# Fitting an antibody Fv to a helical face of Cas1

The surface this binder covers on the CRISPR-associated endonuclease Cas1 is almost entirely helical. It is rich in lysine and arginine, with hydrophobic, amide and acidic side chains among them. All the structures and binding effects described here are computed, and none has been measured.

Target sequence: MTARRMYALRLGEVLPHRDLNVLRGIEGARMKEAYALWANRIGIEWRGRCYDRANPNAADLPNQALNHAASAVEAAAAIAVTATSTIPQLGFIHEDAGHSFVLDIADLYRDAVIIPCAFKAARRIHEHPGENIERTTRRLTGKVLSDQNVIPEMIERIKALIEGHD

Starting Fv: VH: QVQLVQSGAEVKKPGASVKVSCKASGYGFSGTAIHWVRQAPGQGLEWMGYIDLLDDFIKYNEKFKGKATMTSDTSASTAYMELSSLRSDDTAVYYCARPSFIYNALEYWGQGTTVTVSS VL: DIVMTQSPSTLSASVGDRVTITCKASQSVHKFLAWYQQKPGKAPKLLISDASKLHSGVPSRFSGSGSGTEFTLTISSLQPDDFATYFCQQYFKPPYTFGQGTKLEIK

This is the structural model for those sequences.
């Protein structure tokens, strides 16, 4: 139930099929297109999310940055989930909320935070090769999380999901 | 609420320089970009470049390389564009604008700064 | 550079008319196209982003469509307040070029 609702919110439409495998297929195709378009707009080389590490310096930086940005946003999502668990009327979702729910909340920010911050970090390393990709990515992602009030927004989205579930 | 307030009109002679300011309020200044767009009298809009305040990356339209210099002062929430070696065809209104966070369209615009270059 | 060509350059129409303005890109910009309205002496105002997404506060009579190289802005029932110049802009690849503009004159 919750997974289908979250996929529908990310896709921005009501789908006639509620088969989770169909929804995951649509999400996968949209994700590949989003990475390629973001890479072009930011101006980095992109060889795909699962590209082999034949050239780990150039080909692997955007993927390393994606992992670091995702970790930072997942940490923010974990804080937001914990904050909502202290609200009595939300206690029942806490029983259903596990690590996978934290990851699902974080995934709502893939296009808005994770990809842009990661690809900008990779761009920065190409211009400043002495900088560390993990530190740079975490710094840029943390700045966006703070400046855009992402954790409070996550809390409001979790509350909306709970209200819609009831 | 998001607001971009630009410096006042300038009248300059050929060969001079001018620095236009764009003060931002109502949002996290360092988390976004500021674009600059010019409009010569009776003409259309022309994109000049942006400064990405997240990572200090600057992208110029090649047409304006060497003419325009974009900078910022994060502590003052202000972006700047300096135009050097002014010529009469630099006479225009210069806008700063902030893109939409998600869609990158220019969502918020300053009121514009008129720069007039005359002998 | 990606050249954005608008047509027509000037358009005269009456209140209540359905008006369409076209923007053509010299190469694909996917969906990364915006429409702006500009009134004399004022900064441009965002109407449409990502080819078809209506910006908050913009009347529903405005709509955008297209992808790739051809885009349209449609005003379904022209109002007196719609007298303005309209610009498209691509933001797929720098420089983020504008169309030359379409001046909409109300009869």
């Amino acid at each position: 139930m919750t997974a289908r609702r979250m996929y529908a919110l990310r896709l921005g439409e009501v789908l006639p099929h509620r088969d989770l495998n169909v929804l995951r297929g649509i999400e996968g195709a949209r994700m590949k297109e989003a990475y390629a378009l973001w890479a072009n707009r930011i101006g980095i080389e992109w060889r795909g999310r699962c590209y082999d590490r034949a050239n780990p310096n150039a080909a692997d930086l955007p993927n390393q940055a994606l992992n670091h940005a995702a970790s930072a946003v997942e940490a923010a999502a974990a804080i937001a989930v914990t904050a909502t668990s202290t609200i009595p009327q939300l206690g029942f979702i806490h029983e259903d909320a596990g690590h996978s729910f934290v990851l699902d909340i974080a995934d709502l920010y893939r296009d808005a935070v994770i990809i842009p911050c990661a690809f900008k970090a990779a761009r920065r390393i190409h211009e400043h090769p002495g900088e560390n990709i993990e530190r740079t990515t975490r710094r840029l992602t943390g700045k966006v999380l703070s400046d855009q009030n992402v954790i409070p927004e996550m809390i409001e989205r979790i509350k909306a999901l709970i209200e819609g579930h009831d | 609420q998001v607001q971009l307030v630009q410096s006042g009109a300038e009248v300059k002679k050929p060969g001079a320089s001018v620095k236009v300011s764009c003060k931002a309020s109502g949002y996290g200044f360092s988390g976004t970009a500021i674009h600059w767009v010019r409009q010569a009298p009776g003409q259309g809009l022309e994109w000049m470049g942006y400064i990405d305040l997240l990572d200090d990356f600057i992208k110029y339209n090649e047409k304006f390389k060497g003419k325009a210099t974009m900078t910022s002062d994060t502590s003052a929430s202000t972006a700047y564009m300096e135009l050097s070696s002014l010529r009469s065809d630099d006479t225009a209104v210069y806008y700063c604008a902030r893109p939409s966070f998600i869609y990158n369209a220019l969502e918020y615009w300053g009121q514009g700064t008129t720069v007039t270059v005359s002998s | 550079d990606i050249v954005m060509t608008q047509s027509p350059s000037t358009l005269s129409a009456s209140v209540g008319d359905r008006v369409t303005i076209t923007c053509k890109a010299s190469q694909s910009v996917h969906k990364f196209l915006a429409w702006y309205q500009q009134k004399p002496g004022k900064a441009p105002k965002l109407l449409i982003s990502d080819a078809s997404k209506l910006h908050s506060g913009v009347p529903s009579r405005f709509s955008g469509s297209g992808s790739g190289t051809e885009f349209t802005l449609t005003i379904s029932s022209l109002q007196p307040d719609d007298f303005a110049t309209y610009f498209c802009q691509q933001y797929f690849k720098p420089p983020y070029t504008f169309g030359q503009g379409t001046k909409l004159e109300i009869k």

Numbering runs sequentially along each chain. Binder residues carry the prefix VH or VL, and all others belong to Cas1. Each variant is compared with the template, the best design up to that point.

At the start, VH Asp52 forms salt bridges with Lys120 and Arg123, VH Asp55 also pairs with Arg123, and VH Leu54 rests against Leu140, Lys143 and Val144. CDR-H1 reaches Asp147, while VL covers Leu37, Asn40 and Arg41.

## VH T32Y + VH Y103E

Does VH T32Y + VH Y103E hurt or help binding? It is predicted to help, and this variant becomes the template.

In CDR-H1, VH Thr32 only grazes Gln148, whereas the longer tyrosine lies against it and forms a hydrogen bond. Neither residue at VH 103, in CDR-H3, makes a steady contact here. VH Phe101 gains contact with Pro116, and VH Ser30 loses a hydrogen bond to Asp147. The tyrosine offers a plausible explanation, but neither mutation is tested alone.

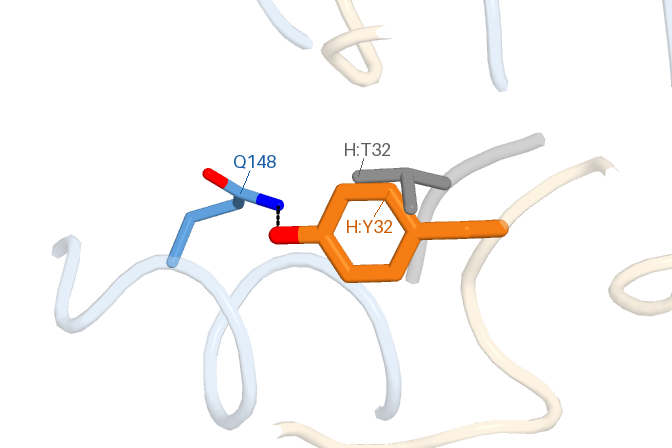
VH T32Y beside Gln148, with the old side chain gray, the new one orange and target residues blue. Throughout, dashed lines are the polar contacts of just the one model drawn; the discussion ignores those that don't recur across predictions.

## VH G31D

Would we expect VH G31D to bind less well than the template? Yes, weaker binding is expected.

VH Gly31 brushes Lys143 and Asp147. Aspartate forms a salt bridge with Arg139 and leans on Lys143, but the binder shifts, and VH Leu54 trades Lys143 and Val144 for Lys120. The new charge pair apparently fails to repay the rearrangement.

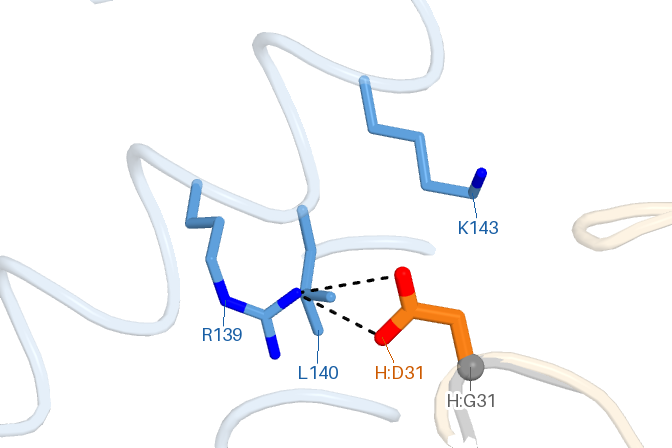
VH G31D with Arg139, Leu140 and Lys143, the old binder overlaid on the new pose.

## VH D52Y + VL Y91R

With VH D52Y + VL Y91R, does the binder hold on any differently? Yes, its predicted hold is far weaker.

Tyrosine removes the charge that pairs VH Asp52 with Lys120 and Arg123, and the VL mutation puts a positive charge near Arg41. Either could be costly on so basic a surface, but the variant cannot be placed reliably, so its contacts are unknown.

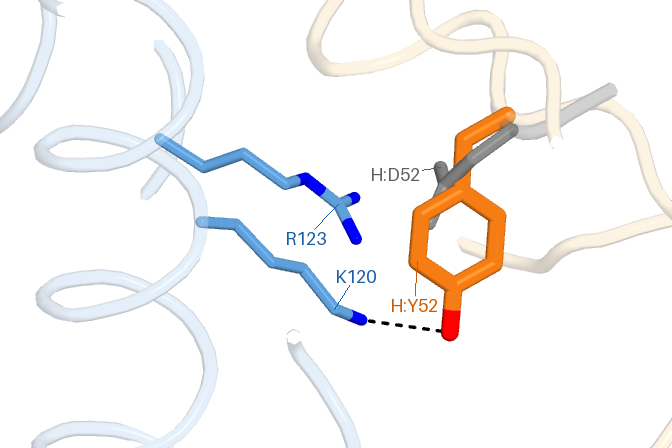
VH D52Y with Lys120 and Arg123.

## VL Y91Q

Is the binder weaker or stronger with VL Y91Q? Neither, by prediction, so the template stays.

Tyrosine and glutamine both merely skim Arg41 from CDR-L3. Hydrogen bonds to that arginine appear from VH Glu103 and VL Tyr96 without evident benefit. The ring at VL 91 seems dispensable.

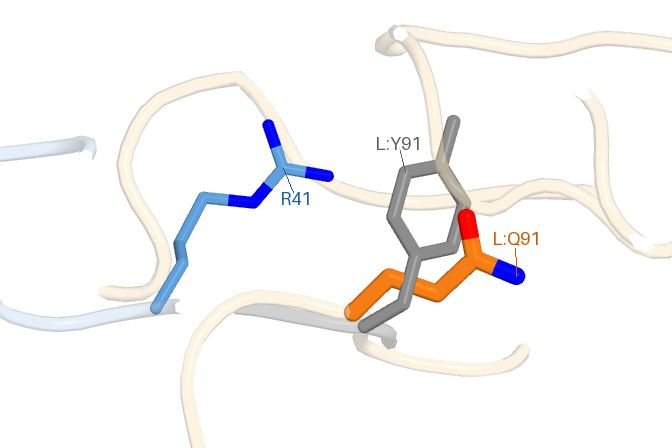
VL Y91Q beside Arg41.

## VL F32L

Is it true that VL F32L strengthens binding? No, predicted binding is essentially unchanged, and the mutation is not kept.

Leucine lies against Arg41 just as VL Phe32 does. A smaller hydrophobic side chain is apparently enough at this CDR-L1 position.

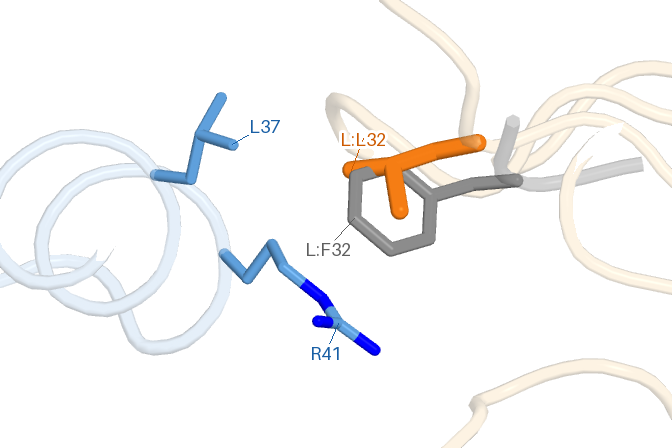
VL F32L with Leu37 and Arg41.

## VH Y32L + VH D55F

Should we welcome or worry about VH Y32L + VH D55F? We should worry, as binding is predicted to worsen sharply.

Leucine cannot make the tyrosine's hydrogen bond and hardly reaches Gln148. At VH 55, phenylalanine exchanges the Arg123 salt bridge and the Arg124 contacts for packing against Lys120, Ala121 and Leu140. The binder moves, and VH Asp52 and VH Asp56 each lose a salt bridge. Hydrophobic contact seems a poor substitute for these polar bonds, though the blame cannot be divided between the mutations.

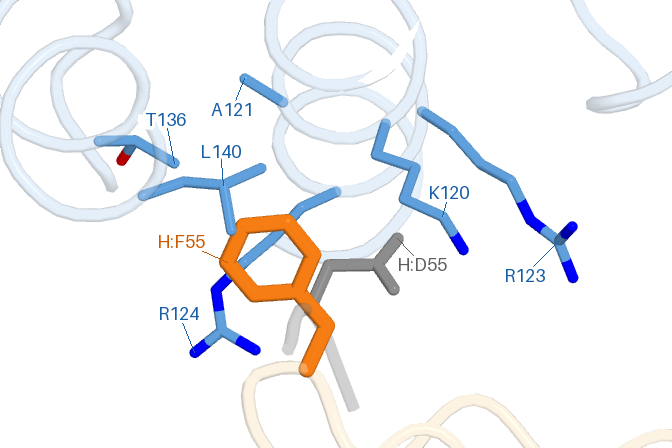
VH D55F among Lys120, Ala121, Arg123, Arg124 and Leu140.

## VH F57P + VL F92V

Does VH F57P + VL F92V help or hurt? It is predicted to hurt badly.

In the template, VH Phe57 covers Arg123 and Glu127, and VL Phe92 meets Asn40. Both rings go, and proline may also distort CDR-H2 by restricting its backbone. That remains conjecture, because no trustworthy bound structure emerges.

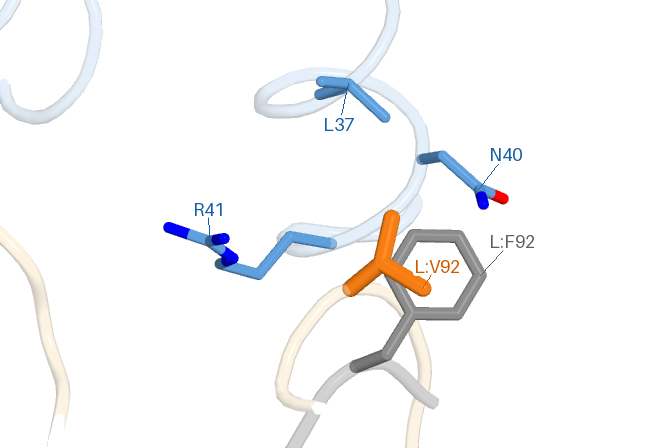
VL F92V with Leu37, Asn40 and Arg41.

## VH S30W

Would one anticipate weaker binding from VH S30W? Yes, the prediction falls below the template's.

VH Ser30 hydrogen-bonds to Lys143 in the template, while tryptophan only rests against it. With no other contact changing, a small polar group looks the better partner for this lysine.

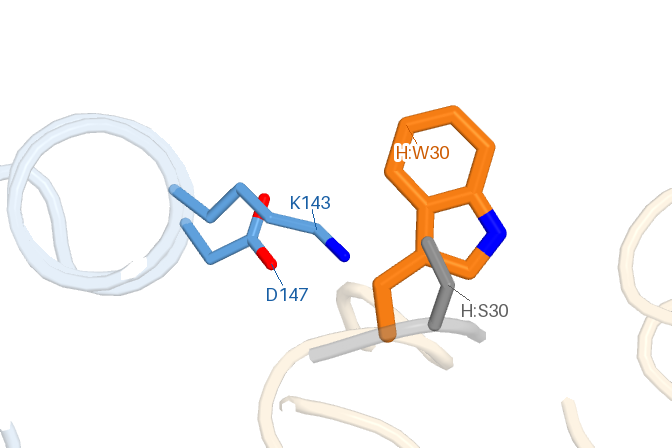
VH S30W with Lys143 and Asp147.

## VH L54W + VL F92E

If we swap in VH L54W + VL F92E, does the grip change? Yes, it is predicted to loosen.

Tryptophan keeps Leu140 but leaves Lys143 and Val144 for Lys120, Arg124 and Thr136. The pose changes, and VH Asp55 and VH Asp56 lose bonds to Arg124. VL Glu92 gives up Asn40 and only brushes Leu37 and Arg41. The indole may be too bulky for the leucine's place, although the glutamate could also contribute.

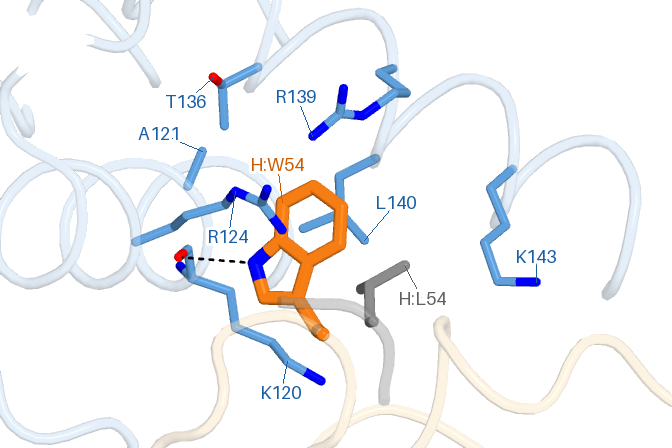
VH L54W among Lys120, Arg124, Thr136, Leu140 and Lys143.

## VL F92L

Is binding stronger or weaker with VL F92L? Neither, as modelled, and the template stands.

VL Phe92 contacts Asn40, while leucine settles against neighbouring Arg41. One modest contact appears to replace another.

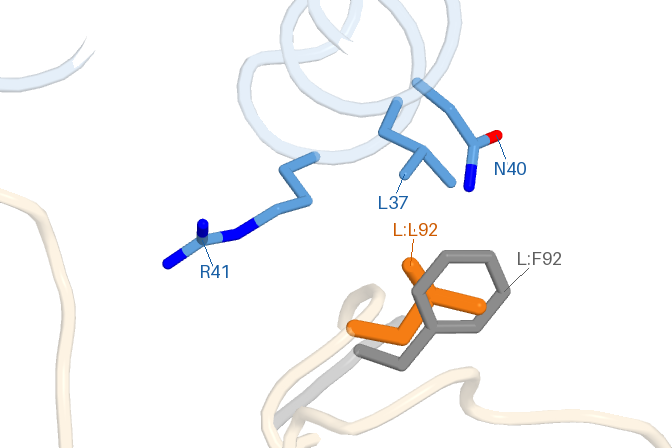
VL F92L with Leu37, Asn40 and Arg41.

## VH G31E + VH F101V

True or false: VH G31E + VH F101V strengthens binding? False, since predicted binding is much weaker.

VH Phe101 sits against Pro116, Cys117 and Val144, whereas valine only grazes Trp38 and Arg41. VH Glu31 makes little contact with Asp147 and Gln148. The binder shifts, losing the VH Asp56 salt bridge to Arg124. Both variants with an acid at VH 31 move the pose, which suggests a poor fit there, but valine's share is unknown.

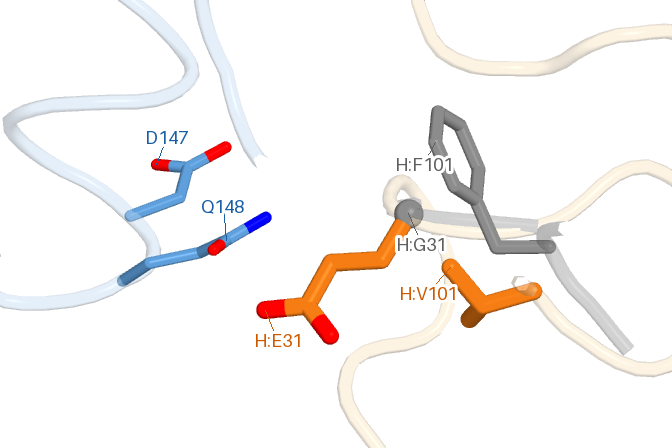
VH G31E + VH F101V with Asp147 and Gln148, the old binder overlaid on the new pose.

## VH F57E + VH I102L

Is VH F57E + VH I102L good or bad news? Bad news, as binding is predicted to worsen.

Like phenylalanine, VH Glu57 lies along Arg123. It adds a salt bridge there, but also brings negative charge close to Glu127. Leucine at VH 102 keeps isoleucine's contact with Ala112. Either the repulsion or the altered branching in CDR-H3 could account for the loss.

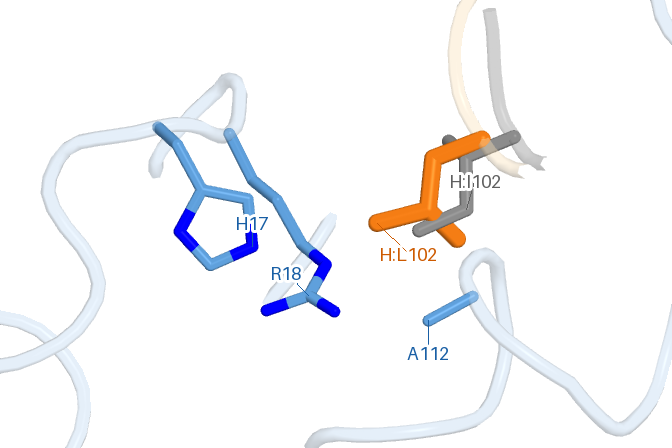
VH I102L with His17, Arg18 and Ala112.

## VH F101G

Does VH F101G hurt or help? It helps predicted binding, and this variant becomes the template.

Glycine gives up the ring's contacts with Pro116, Cys117 and Val144 and scarcely touches Gln148. Elsewhere, backbone hydrogen bonds form from VH Gly31 to Gln148 and from VH Leu53 and VH Leu54 to Lys143, although VH Tyr50 and VH Asp52 lose bonds to Arg123. Glycine's small size and flexibility may let the neighbouring loops settle better, which a branched valine need not allow.

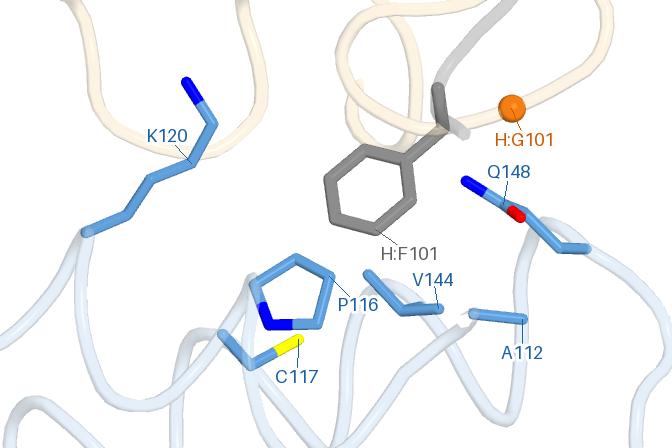
VH F101G among Ala112, Pro116, Cys117, Lys120, Val144 and Gln148.

## VH F57D + VL F32Y

Would we expect VH F57D + VL F32Y to bind less well than this template? No, comparable binding is expected, and the pair is not kept.

VH Asp57 replaces packing against Arg123 and Glu127 with salt bridges to Lys120 and Arg123, while VL Tyr32 preserves the Arg41 contact. Further salt bridges appear, but VH Lys59 nears the like-charged Arg123 and VH Glu103 loses its packing against Lys120. The gains and losses may cancel.

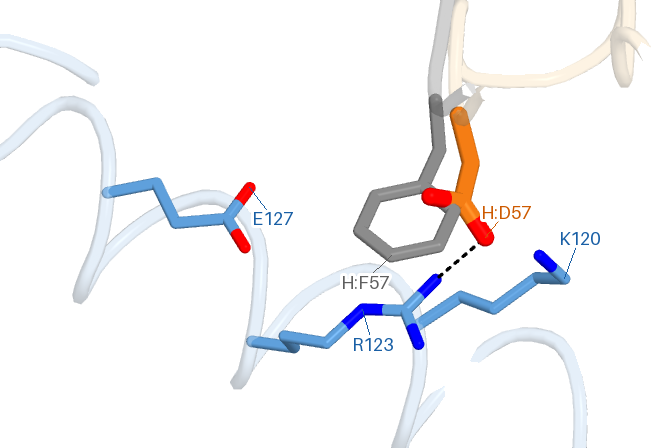
VH F57D with Lys120, Arg123 and Glu127.

## VH I102R + VL P94E

Does swapping in VH I102R + VL P94E alter the binder's hold? Yes, the predicted hold is far weaker.

VH Ile102 now nestles against Trp38, Pro116 and Lys120. Arginine leaves them for Ala112 and a salt bridge with Glu153, and both CDR-H2 backbone bonds to Lys143 vanish. VL 94 only skims Arg41 with either residue. Lost hydrophobic packing is a reasonable explanation, though the mutations are not tested separately.

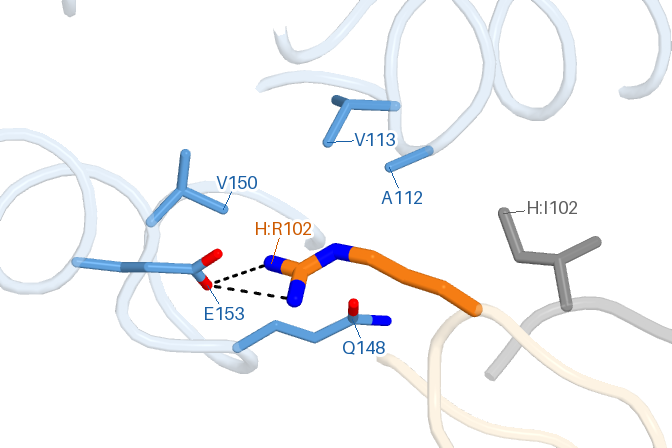
VH I102R with Ala112, Gln148 and Glu153, the old binder overlaid on the new pose.

## VH T32Y + VH F101G + VH Y103E

The best design carries these three mutations. It is predicted to bind far better than the start, with a confidently modelled interface. Here VH Glu103 does engage the target, forming a salt bridge with Lys120 and touching Trp38.

Final Fv: VH: QVQLVQSGAEVKKPGASVKVSCKASGYGFSGYAIHWVRQAPGQGLEWMGYIDLLDDFIKYNEKFKGKATMTSDTSASTAYMELSSLRSDDTAVYYCARPSGIENALEYWGQGTTVTVSS VL: DIVMTQSPSTLSASVGDRVTITCKASQSVHKFLAWYQQKPGKAPKLLISDASKLHSGVPSRFSGSGSGTEFTLTISSLQPDDFATYFCQQYFKPPYTFGQGTKLEIK

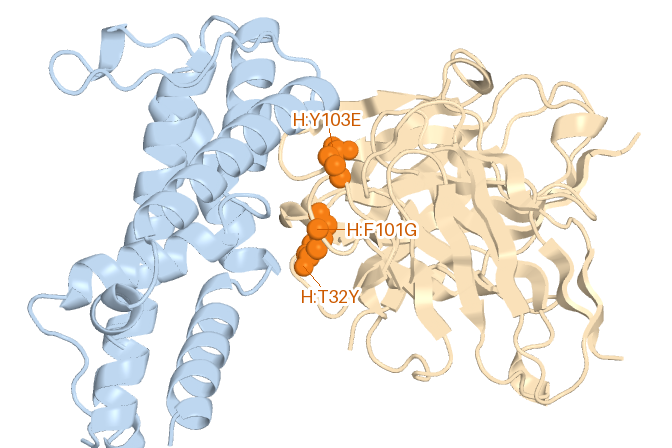
The final complex, with Cas1 pale blue, the binder pale orange and VH T32Y + VH F101G + VH Y103E as orange spheres.

What does this surface want from a binder? The predictions favor acids facing Lys120 and Arg123, supplied by VH Asp52, VH Asp55 and VH Glu103. They favor medium-sized hydrophobic side chains at VH 54, against Leu140 and Val144, and at VH 102, against Trp38 and Pro116, along with tyrosine at VH 32 beside Gln148. These preferences rest on paired mutations. Single mutations give more direct support to serine at VH 30 and glycine at VH 31 and VH 101.

Around Arg41 the predictions are more tolerant, accepting leucine at VL 32 or VL 92 and glutamine at VL 91. They disfavor variants that replace the CDR-H2 aspartates with rings, add bulk at VH 30 or VH 54, or gain a salt bridge at the expense of the packing at VH 54 or VH 102.